A minibinder against a phospholipase D-like protein

The starting design was a helical minibinder of 64 residues, modelled against a phospholipase D-like domain-containing protein from Actinomycetota.

Target sequence: MKSRSLRTSALSSHEELADALQGLFVAELLDPSSPIWIVTPWISDVVVIDNRSGLFTGLLPDLPRHPIRLIEVLASLLQRGGAVVIACRPDDHNRSFVDQLQNRASADGESHHRLSCRYASELHEKGILSGNVLVSGSMNLTYNGIRRLEESIVITNDADSVARTRHAYEDRWGVA

Starting binder: MLEKLRERIKKLSELLEEGDYEAAIEFAETTLEEFGNEDEEDYSSAFLFLLIFQPIIAKLRRRR

Predicted structure:
Amino acid sequence: MKSRSLRTSALSSHEELADALQGLFVAELLDPSSPIWIVTPWISDVVVIDNRSGLFTGLLPDLPRHPIRLIEVLASLLQRGGAVVIACRPDDHNRSFVDQLQNRASADGESHHRLSCRYASELHEKGILSGNVLVSGSMNLTYNGIRRLEESIVITNDADSVARTRHAYEDRWGVA
Amino acid sequence: MLEKLRERIKKLSELLEEGDYEAAIEFAETTLEEFGNEDEEDYSSAFLFLLIFQPIIAKLRRRR
Repeated sequence: MKSRSLRTSALSSHEELADALQGLFVAELLDPSSPIWIVTPWISDVVVIDNRSGLFTGLLPDLPRHPIRLIEVLASLLQRGGAVVIACRPDDHNRSFVDQLQNRASADGESHHRLSCRYASELHEKGILSGNVLVSGSMNLTYNGIRRLEESIVITNDADSVARTRHAYEDRWGVA
Repeated sequence: MLEKLRERIKKLSELLEEGDYEAAIEFAETTLEEFGNEDEEDYSSAFLFLLIFQPIIAKLRRRR
């Protein structure tokens, strides 16, 4: 199974997107990428993993039993040895997100050195790239992008697509 | 569909909590094979299982 195009809707397909993002970030916590790329014009500290029921505790014993927001997930990825690159617009909203993440990661010691941020004023690209999975399309990592807006989303583990996108991101955003 | 995903993750978590890593790997592999033969609606579920279970299997095999 190489790729799947998802189209979120107000009622049904956004559940699939939320499940896919949850799965991606759970998998990343288990086996962190170096780096995971988050390319989005707008980013917010939204809930991405819901462990209230303890559903993931057998997989990740240290995972708290509550909804877990993106900053905590990314900080945990950094603490577990992964790296994070964020490319977003230089709006105050995004700068605040990055500052909060940097502060959170700094509290955990040396892991903040594996966090990089790039700002681009005309950024329209939207993608999340792990070591082996690409999520691409028109979604912002915000509540509206995940929950309300109809988006055209492709999720793929095709090795050629992943490699081409990684190369493009490395060329554009300067991380090897 | 979503409930089937939760049930399978719960079972995998239970096997891991019991320390039964070989059963956990076999369960995850069987689940991926089972859902790989589903129709379009279950195809979405199968892809989500791939996203979650392949990295888990890889990590468990490295820990053995």

The binder's third helix laid Phe47, Leu48, Leu51 and Ile52 across a largely nonpolar surface including target Ala20, Gly23, Val133 and Ile155, while its Arg62 formed a salt bridge with target Asp31. Its first helix covered target Leu55, Phe56 and Leu59. All structures and outcomes here are computer predictions, with binding judged by a modelled interface score and never measured. Each trial altered the template, meaning the best binder so far.

The first trial combined p.Ile9Ala with p.Tyr43Glu and ranked lower. Ile9 had rested on target Leu55 and Phe56, and Tyr43 on target Arg4. The variant could not be placed reliably, so lost packing at either site is only a possible explanation.

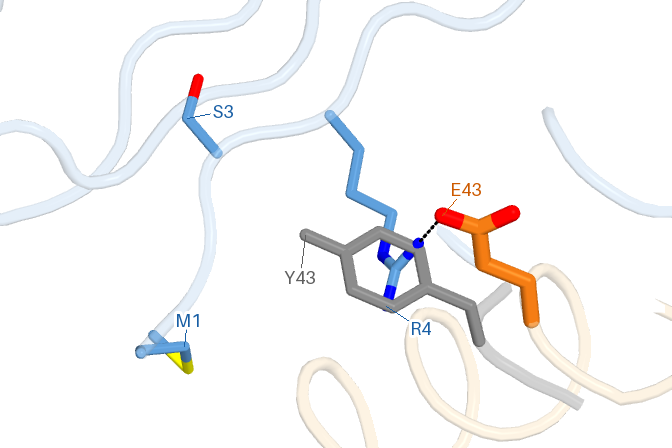
The p.Tyr43Glu site with target Met1, Ser3 and Arg4; close-ups show the old side chain in gray, the new in orange and target residues in blue. The close-ups each come from a single predicted structure, whose polar contacts are dashed; the description keeps to bonds found in a majority of the models.

With p.Leu16Gln and p.Phe47Val, predicted binding was essentially unchanged. Gln16 gave up leucine's contact with target Gly58 and Leu59. In a shifted pose, Val47 left target Met1, Arg4 and Thr156 but kept Ile155 and reached Leu6, which may have compensated. The template was retained.

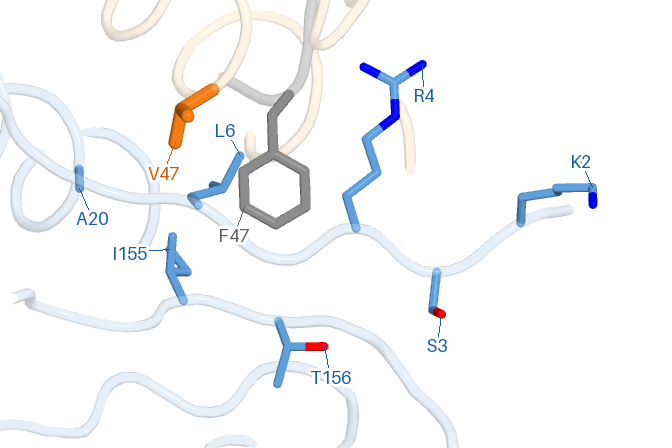
The p.Phe47Val site with target Arg4, Leu6, Ile155 and Thr156.

At the same positions, p.Leu16Ala with p.Phe47Gln was inferior by the score. No dependable pose emerged. Unlike valine, glutamine offered a polar amide to the nonpolar target Ile155, a plausible liability, although shortening residue 16 may also have mattered.

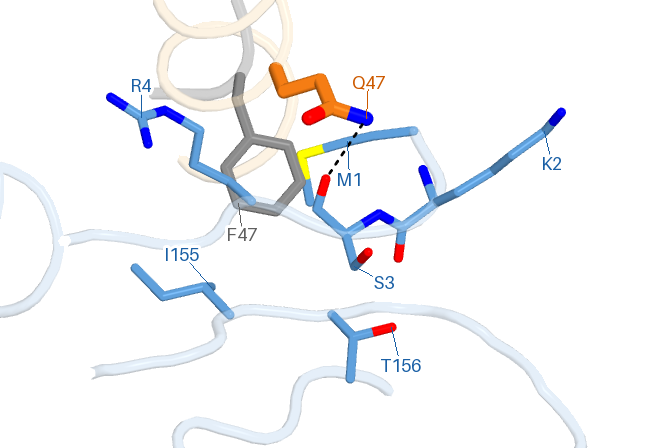
The p.Phe47Gln site with target Met1, Arg4 and Ile155.

The pairing of p.Ser13Gly and p.Ser44Val ranked higher and became the template. Gly13 lost serine's hydrogen bond to the backbone of target Leu55, while neighbouring Ile9 gained target Leu59. In the third helix, Val44 exchanged a hydrogen bond to target Glu16 for packing against that residue and target Leu6. Nonpolar contact may have outweighed the lost bonds, but neither substitution was tested alone.

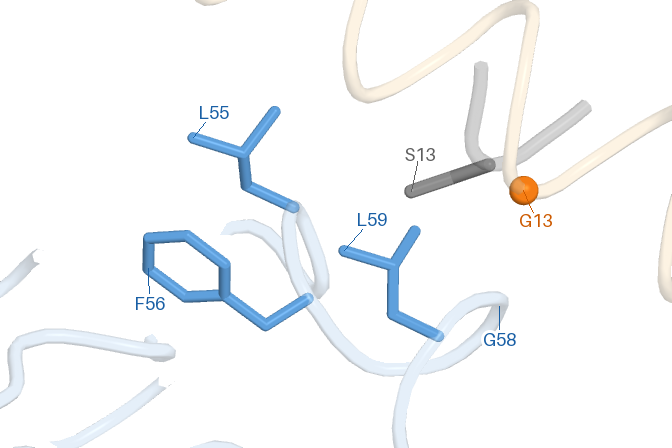
The p.Ser13Gly site with target Leu55, Gly58 and Leu59.

Introducing p.Leu50Asp left the ranking about level. Leucine had lain against target Met1, whereas aspartate formed a salt bridge with target Arg4. The ion pair perhaps only repaid the lost packing and the cost of stripping water from the charges. It was not carried forward.

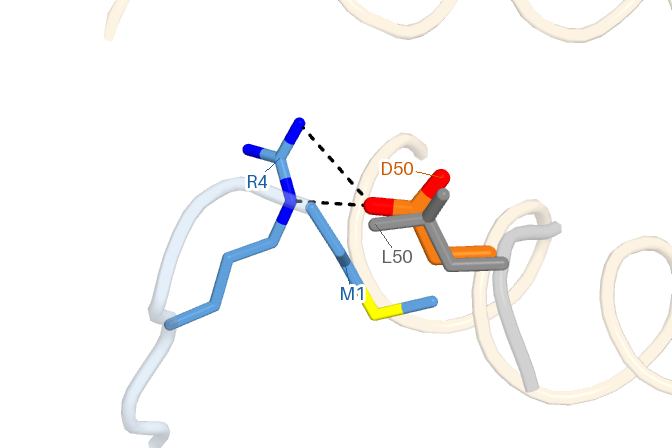
The p.Leu50Asp site with target Met1 and Arg4.

Predicted binding was weaker with p.Arg6Ile and p.Tyr43Phe. Ile6 touched target Leu55 as arginine had, while the ring at 43, now without its hydroxyl, moved from target Arg4 to Leu6 as the pose shifted. Both sites had become less polar, but the contacts offered no clear cause.

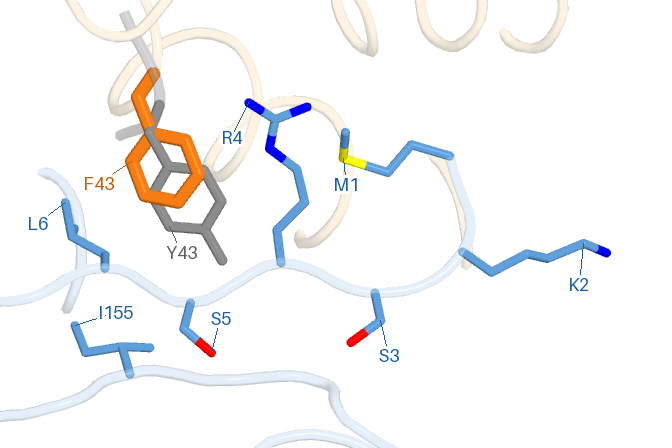
The p.Tyr43Phe site with target Arg4, Leu6 and Ile155.

The single substitution p.Pro55Ser proved superior by the score and was adopted. Proline, within the third helix, had only grazed target Ala27 and Asp31. Serine hydrogen-bonded to the backbone of target Ala27 and packed against Ala27 and Leu30, while binder Arg6 gained a salt bridge with target Asp19. A small hydrogen-bond donor apparently suited this spot, and removing proline may also have relieved strain in the helix.

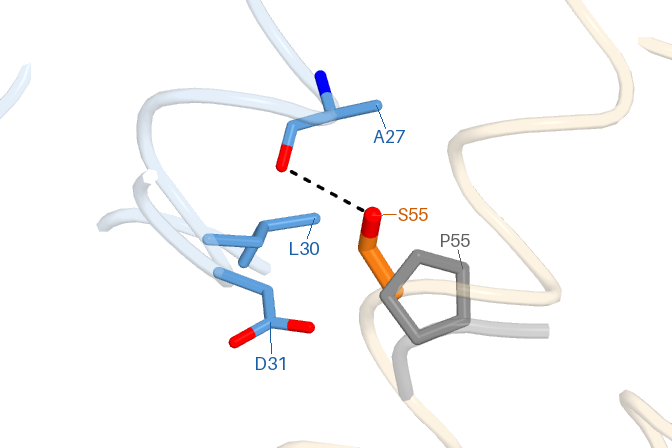
The p.Pro55Ser site with target Ala27, Leu30 and Asp31.

On this new template, p.Lys10Tyr made no appreciable difference to the score. The ring lay against target Leu55, which lysine had scarcely reached, but extra cover there seemed to add little. Lys10 stayed.

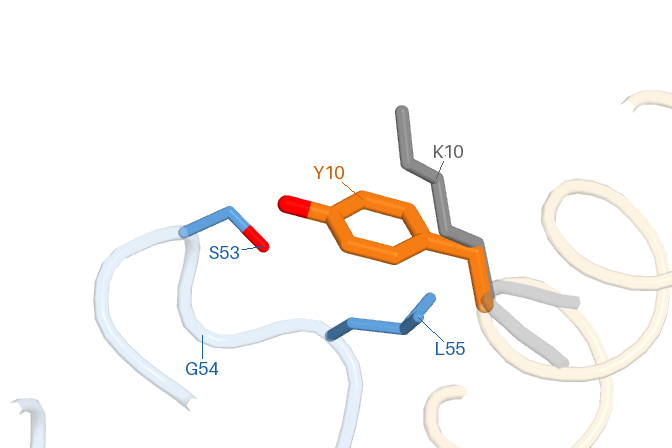
The p.Lys10Tyr site with target Ser53, Gly54 and Leu55.

A variant carrying p.Phe47Leu and p.Leu51Phe ranked lower. Leu47 kept target Arg4 and Ile155 but lost Asn157, while Phe51 added target Gly23 and Ile155 to leucine's partners, Leu24 and Val133. Polar links to target Glu16 and Asp19 disappeared, suggesting that the redistributed bulk changed how the helix sat.

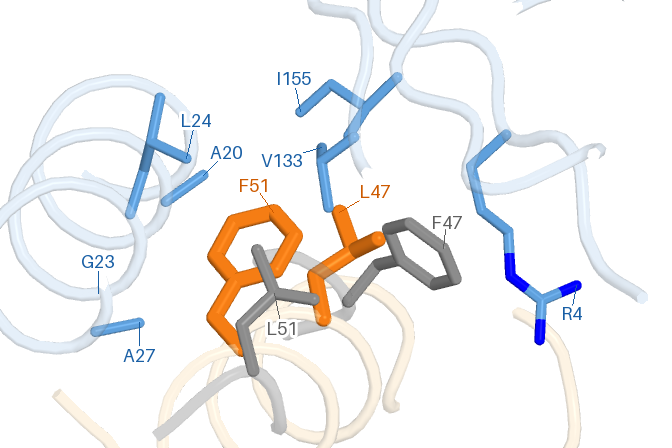
The p.Leu51Phe and p.Phe47Leu sites with target Arg4, Leu24, Val133 and Ile155.

Together, p.Leu48Asn and p.Arg62Lys gave weaker predicted binding. Lys62 preserved the salt bridge with target Asp31. Asn48 hydrogen-bonded to the backbone of target Ala20 but withdrew from Val135 and Ile155, making a polar amide in this hydrophobic site the likelier cause.

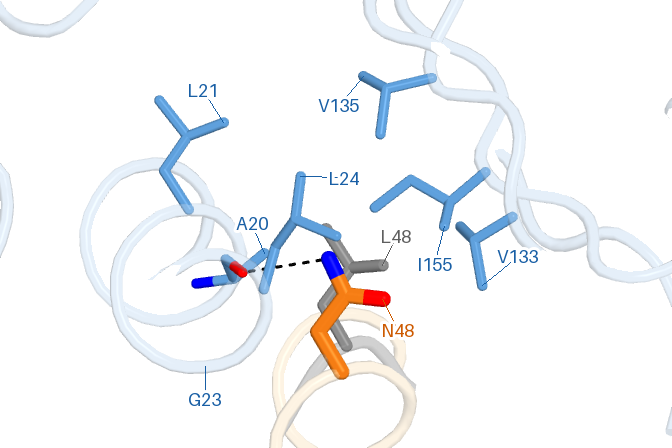
The p.Leu48Asn site with target Ala20, Gly23, Val135 and Ile155.

The combination of p.Ser45Ala and p.Leu48Phe scored on a par with the template, which was kept. Ala45 bonded through its backbone to target Glu16, serine's former partner. Phe48 held all of leucine's contacts and added target Gly23, Leu24 and Val133, but binder Leu51 lost target Leu24. The larger ring appeared to be accommodated without net benefit.

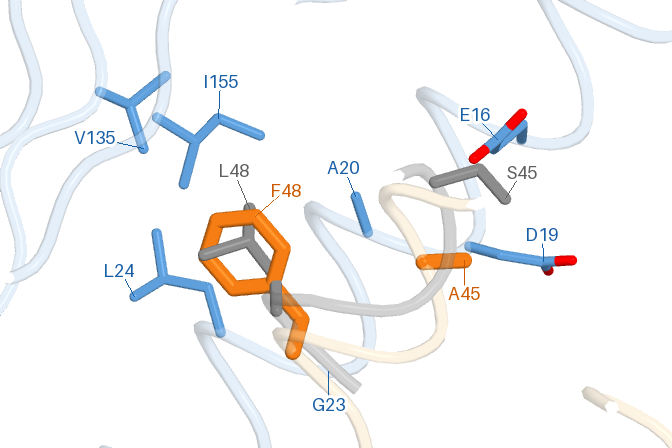
The p.Leu48Phe and p.Ser45Ala sites with target Glu16, Ala20, Leu24 and Val135.

When p.Phe47Leu was joined by p.Arg62Trp, the design ranked far lower. The pose moved, Leu47 kept only target Ile155, and Trp62 found no stable partner in place of target Asp31. The fall exceeded that of the earlier Leu47 variant, hinting that the lost charge mattered, though the pairings differed.

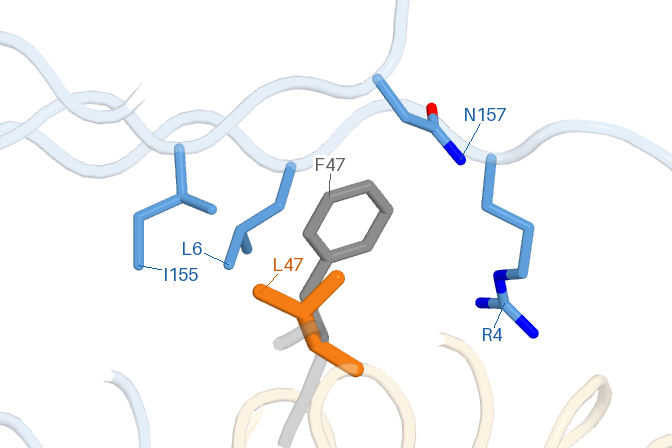
The p.Phe47Leu site with target Arg4, Ile155 and Asn157.

Predicted binding was much weaker with p.Asp42Ser and p.Ile52Gln. Loop residue 42 hardly touched target Glu16 in either form. Ile52 had spanned target Gly23, Val26 and Ala27, whereas glutamine held only Ala27. A polar group on this nonpolar helix face probably did much of the damage, though it was not isolated.

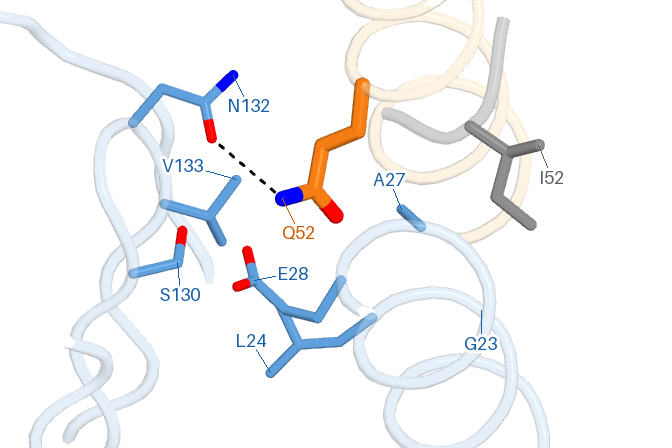
The p.Ile52Gln site with target Gly23, Leu24 and Ala27, the old binder overlaid on the new pose.

With p.Lys59Arg, the rank held roughly steady and the template stood. Arginine packed on target Leu30, which lysine had merely brushed, but brought its positive charge near target Arg80. The two effects may have cancelled.

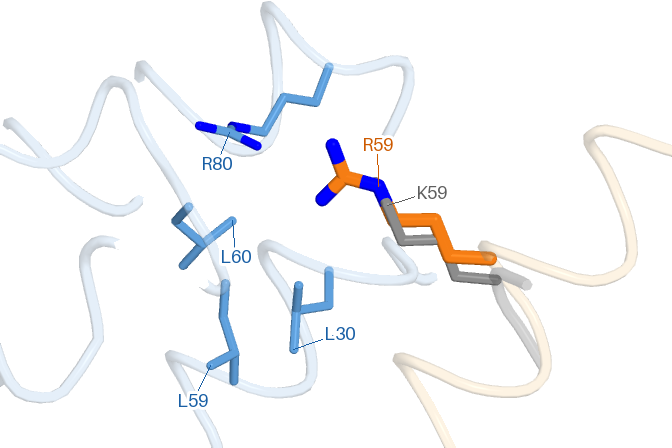
The p.Lys59Arg site with target Leu30 and Arg80.

By itself, p.Leu48Tyr was inferior by the score. Tyrosine touched target Ala20 and Gly23 but lost leucine's hold on Val135 and Ile155. Since phenylalanine had been tolerated alongside Ala45, the hydroxyl seemed a likelier obstacle than the ring.

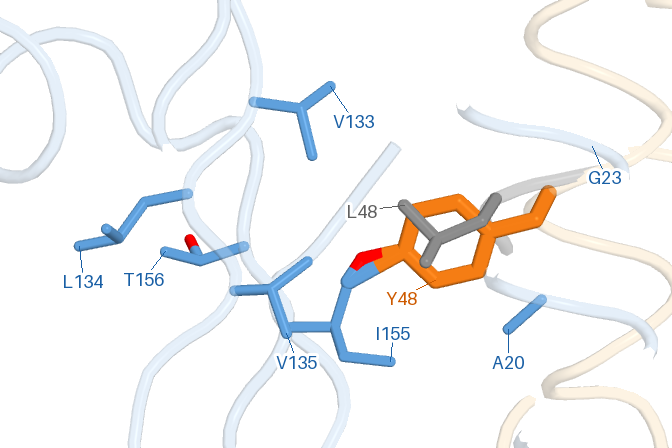
The p.Leu48Tyr site with target Ala20, Gly23, Val135 and Ile155.

The trial of p.Ile9Leu with p.Ser55Asp ranked far below the template. Leu9 only skimmed target Leu55, Phe56 and Leu59, where isoleucine had packed. Asp55 hydrogen-bonded to target Asn132 but lost Leu30 and the bond to the Ala27 backbone, as expected of a carboxylate that cannot donate to a carbonyl. Either change could have been costly.

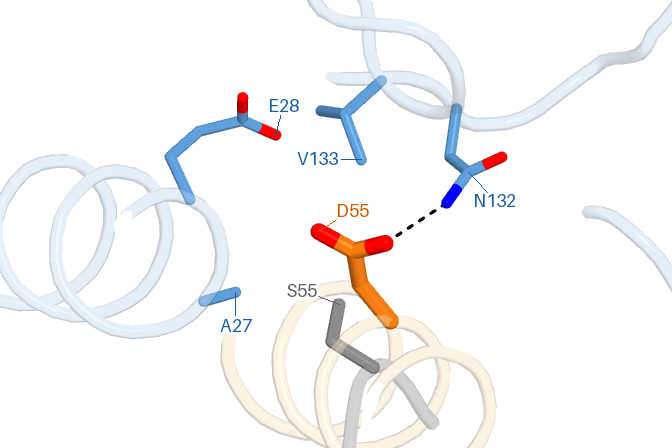
The p.Ser55Asp site with target Ala27, Glu28 and Asn132, the old binder overlaid on the new pose.

For p.Ile9Thr with p.Leu48Ile, predicted binding was weaker. Thr9 kept isoleucine's partners, though with less nonpolar surface. Ile48 lay against target Asp19 and Ala20 and missed Val135 and Ile155, suggesting that branching close to the backbone denied it leucine's reach.

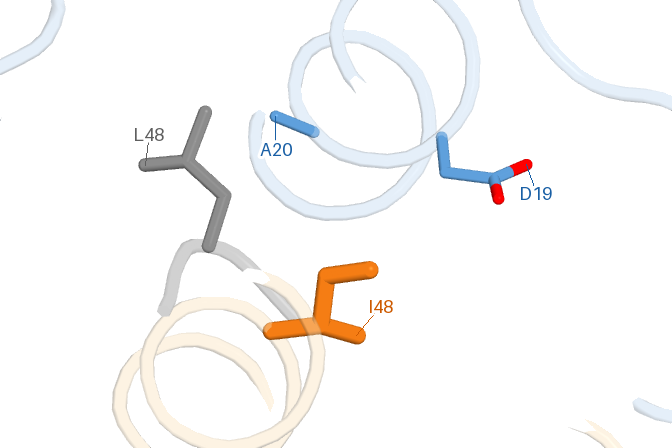
The p.Leu48Ile site with target Asp19 and Ala20, the old binder overlaid on the new pose.

Combining p.Arg6Leu with p.Leu48Tyr was markedly inferior by the score. Tyr48 again missed target Val135. Leu6 stayed on target Leu55 but could not keep arginine's salt bridge with target Asp19. Because Tyr48 alone had cost less, leucine probably added a penalty, perhaps by placing a nonpolar group near that carboxylate.

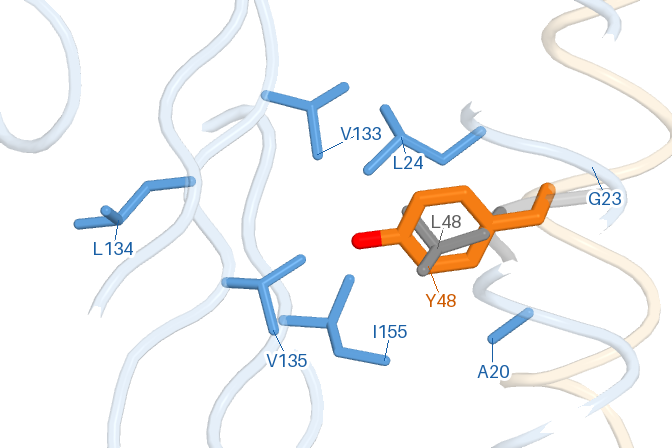
The p.Leu48Tyr site with target Ala20, Leu24, Val135 and Ile155.

The pair p.Arg6Gln and p.Arg64Gln ranked higher and was kept. Gln6 still packed on target Leu55 without the salt bridge to Asp19, which was therefore dispensable. The binder's terminal residue 64 made no lasting contact before or after. Elsewhere, binder Asp42 and the Gly36 backbone engaged target Arg4, and Val44 moved onto target Ala20. Reduced positive charge may have favored this arrangement, but the individual contributions remained unresolved.

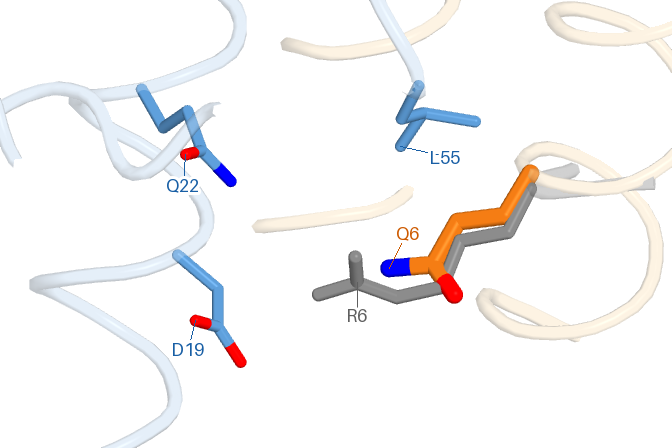
The p.Arg6Gln site with target Asp19, Gln22 and Leu55.

This last variant was the best overall, ranking far above the start with a confidently predicted interface. It carried p.Arg6Gln, p.Ser13Gly, p.Ser44Val, p.Pro55Ser and p.Arg64Gln.

Final binder: MLEKLQERIKKLGELLEEGDYEAAIEFAETTLEEFGNEDEEDYVSAFLFLLIFQSIIAKLRRRQ

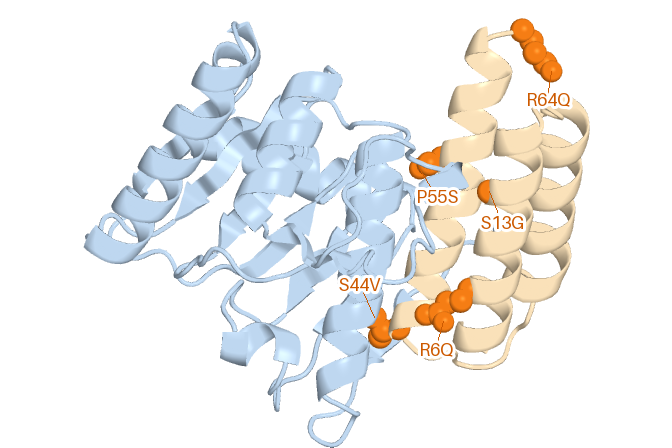
The whole final complex, with the target pale blue, the binder pale orange and side chains differing from the start as orange spheres.

For this target, the predictions favored a nonpolar third helix with polar contacts around it. Binder Val44, Phe47, Leu48, Leu51 and Ile52 covered the surface running from target Ile155 and Val133 to Ala20 and Ala27. Position 48 suited a purely hydrophobic side chain with enough reach, leucine or possibly phenylalanine. Phenylalanine served at 47, with valine tolerated in one pairing. Position 55 favored serine, a small donor to the backbone of target Ala27. In the first helix, Ile9 fitted target Leu55, Phe56 and Leu59, and position 6 did better in variants with a long polar side chain than with a hydrophobic one. At the margins, a positive residue at 62 met target Asp31, and binder Asp39 and Asp42 met target Lys2 and Arg4.

The predictions argued against tyrosine at 48 and proline at 55. Less certainly, since these came in pairs, they disfavored amides at 47, 48 or 52, leucine at 47, isoleucine at 48, aspartate at 55, tryptophan at 62 and the replacements tried for Ile9. Extra contacts at 10, 50 or 59 brought no predicted gain.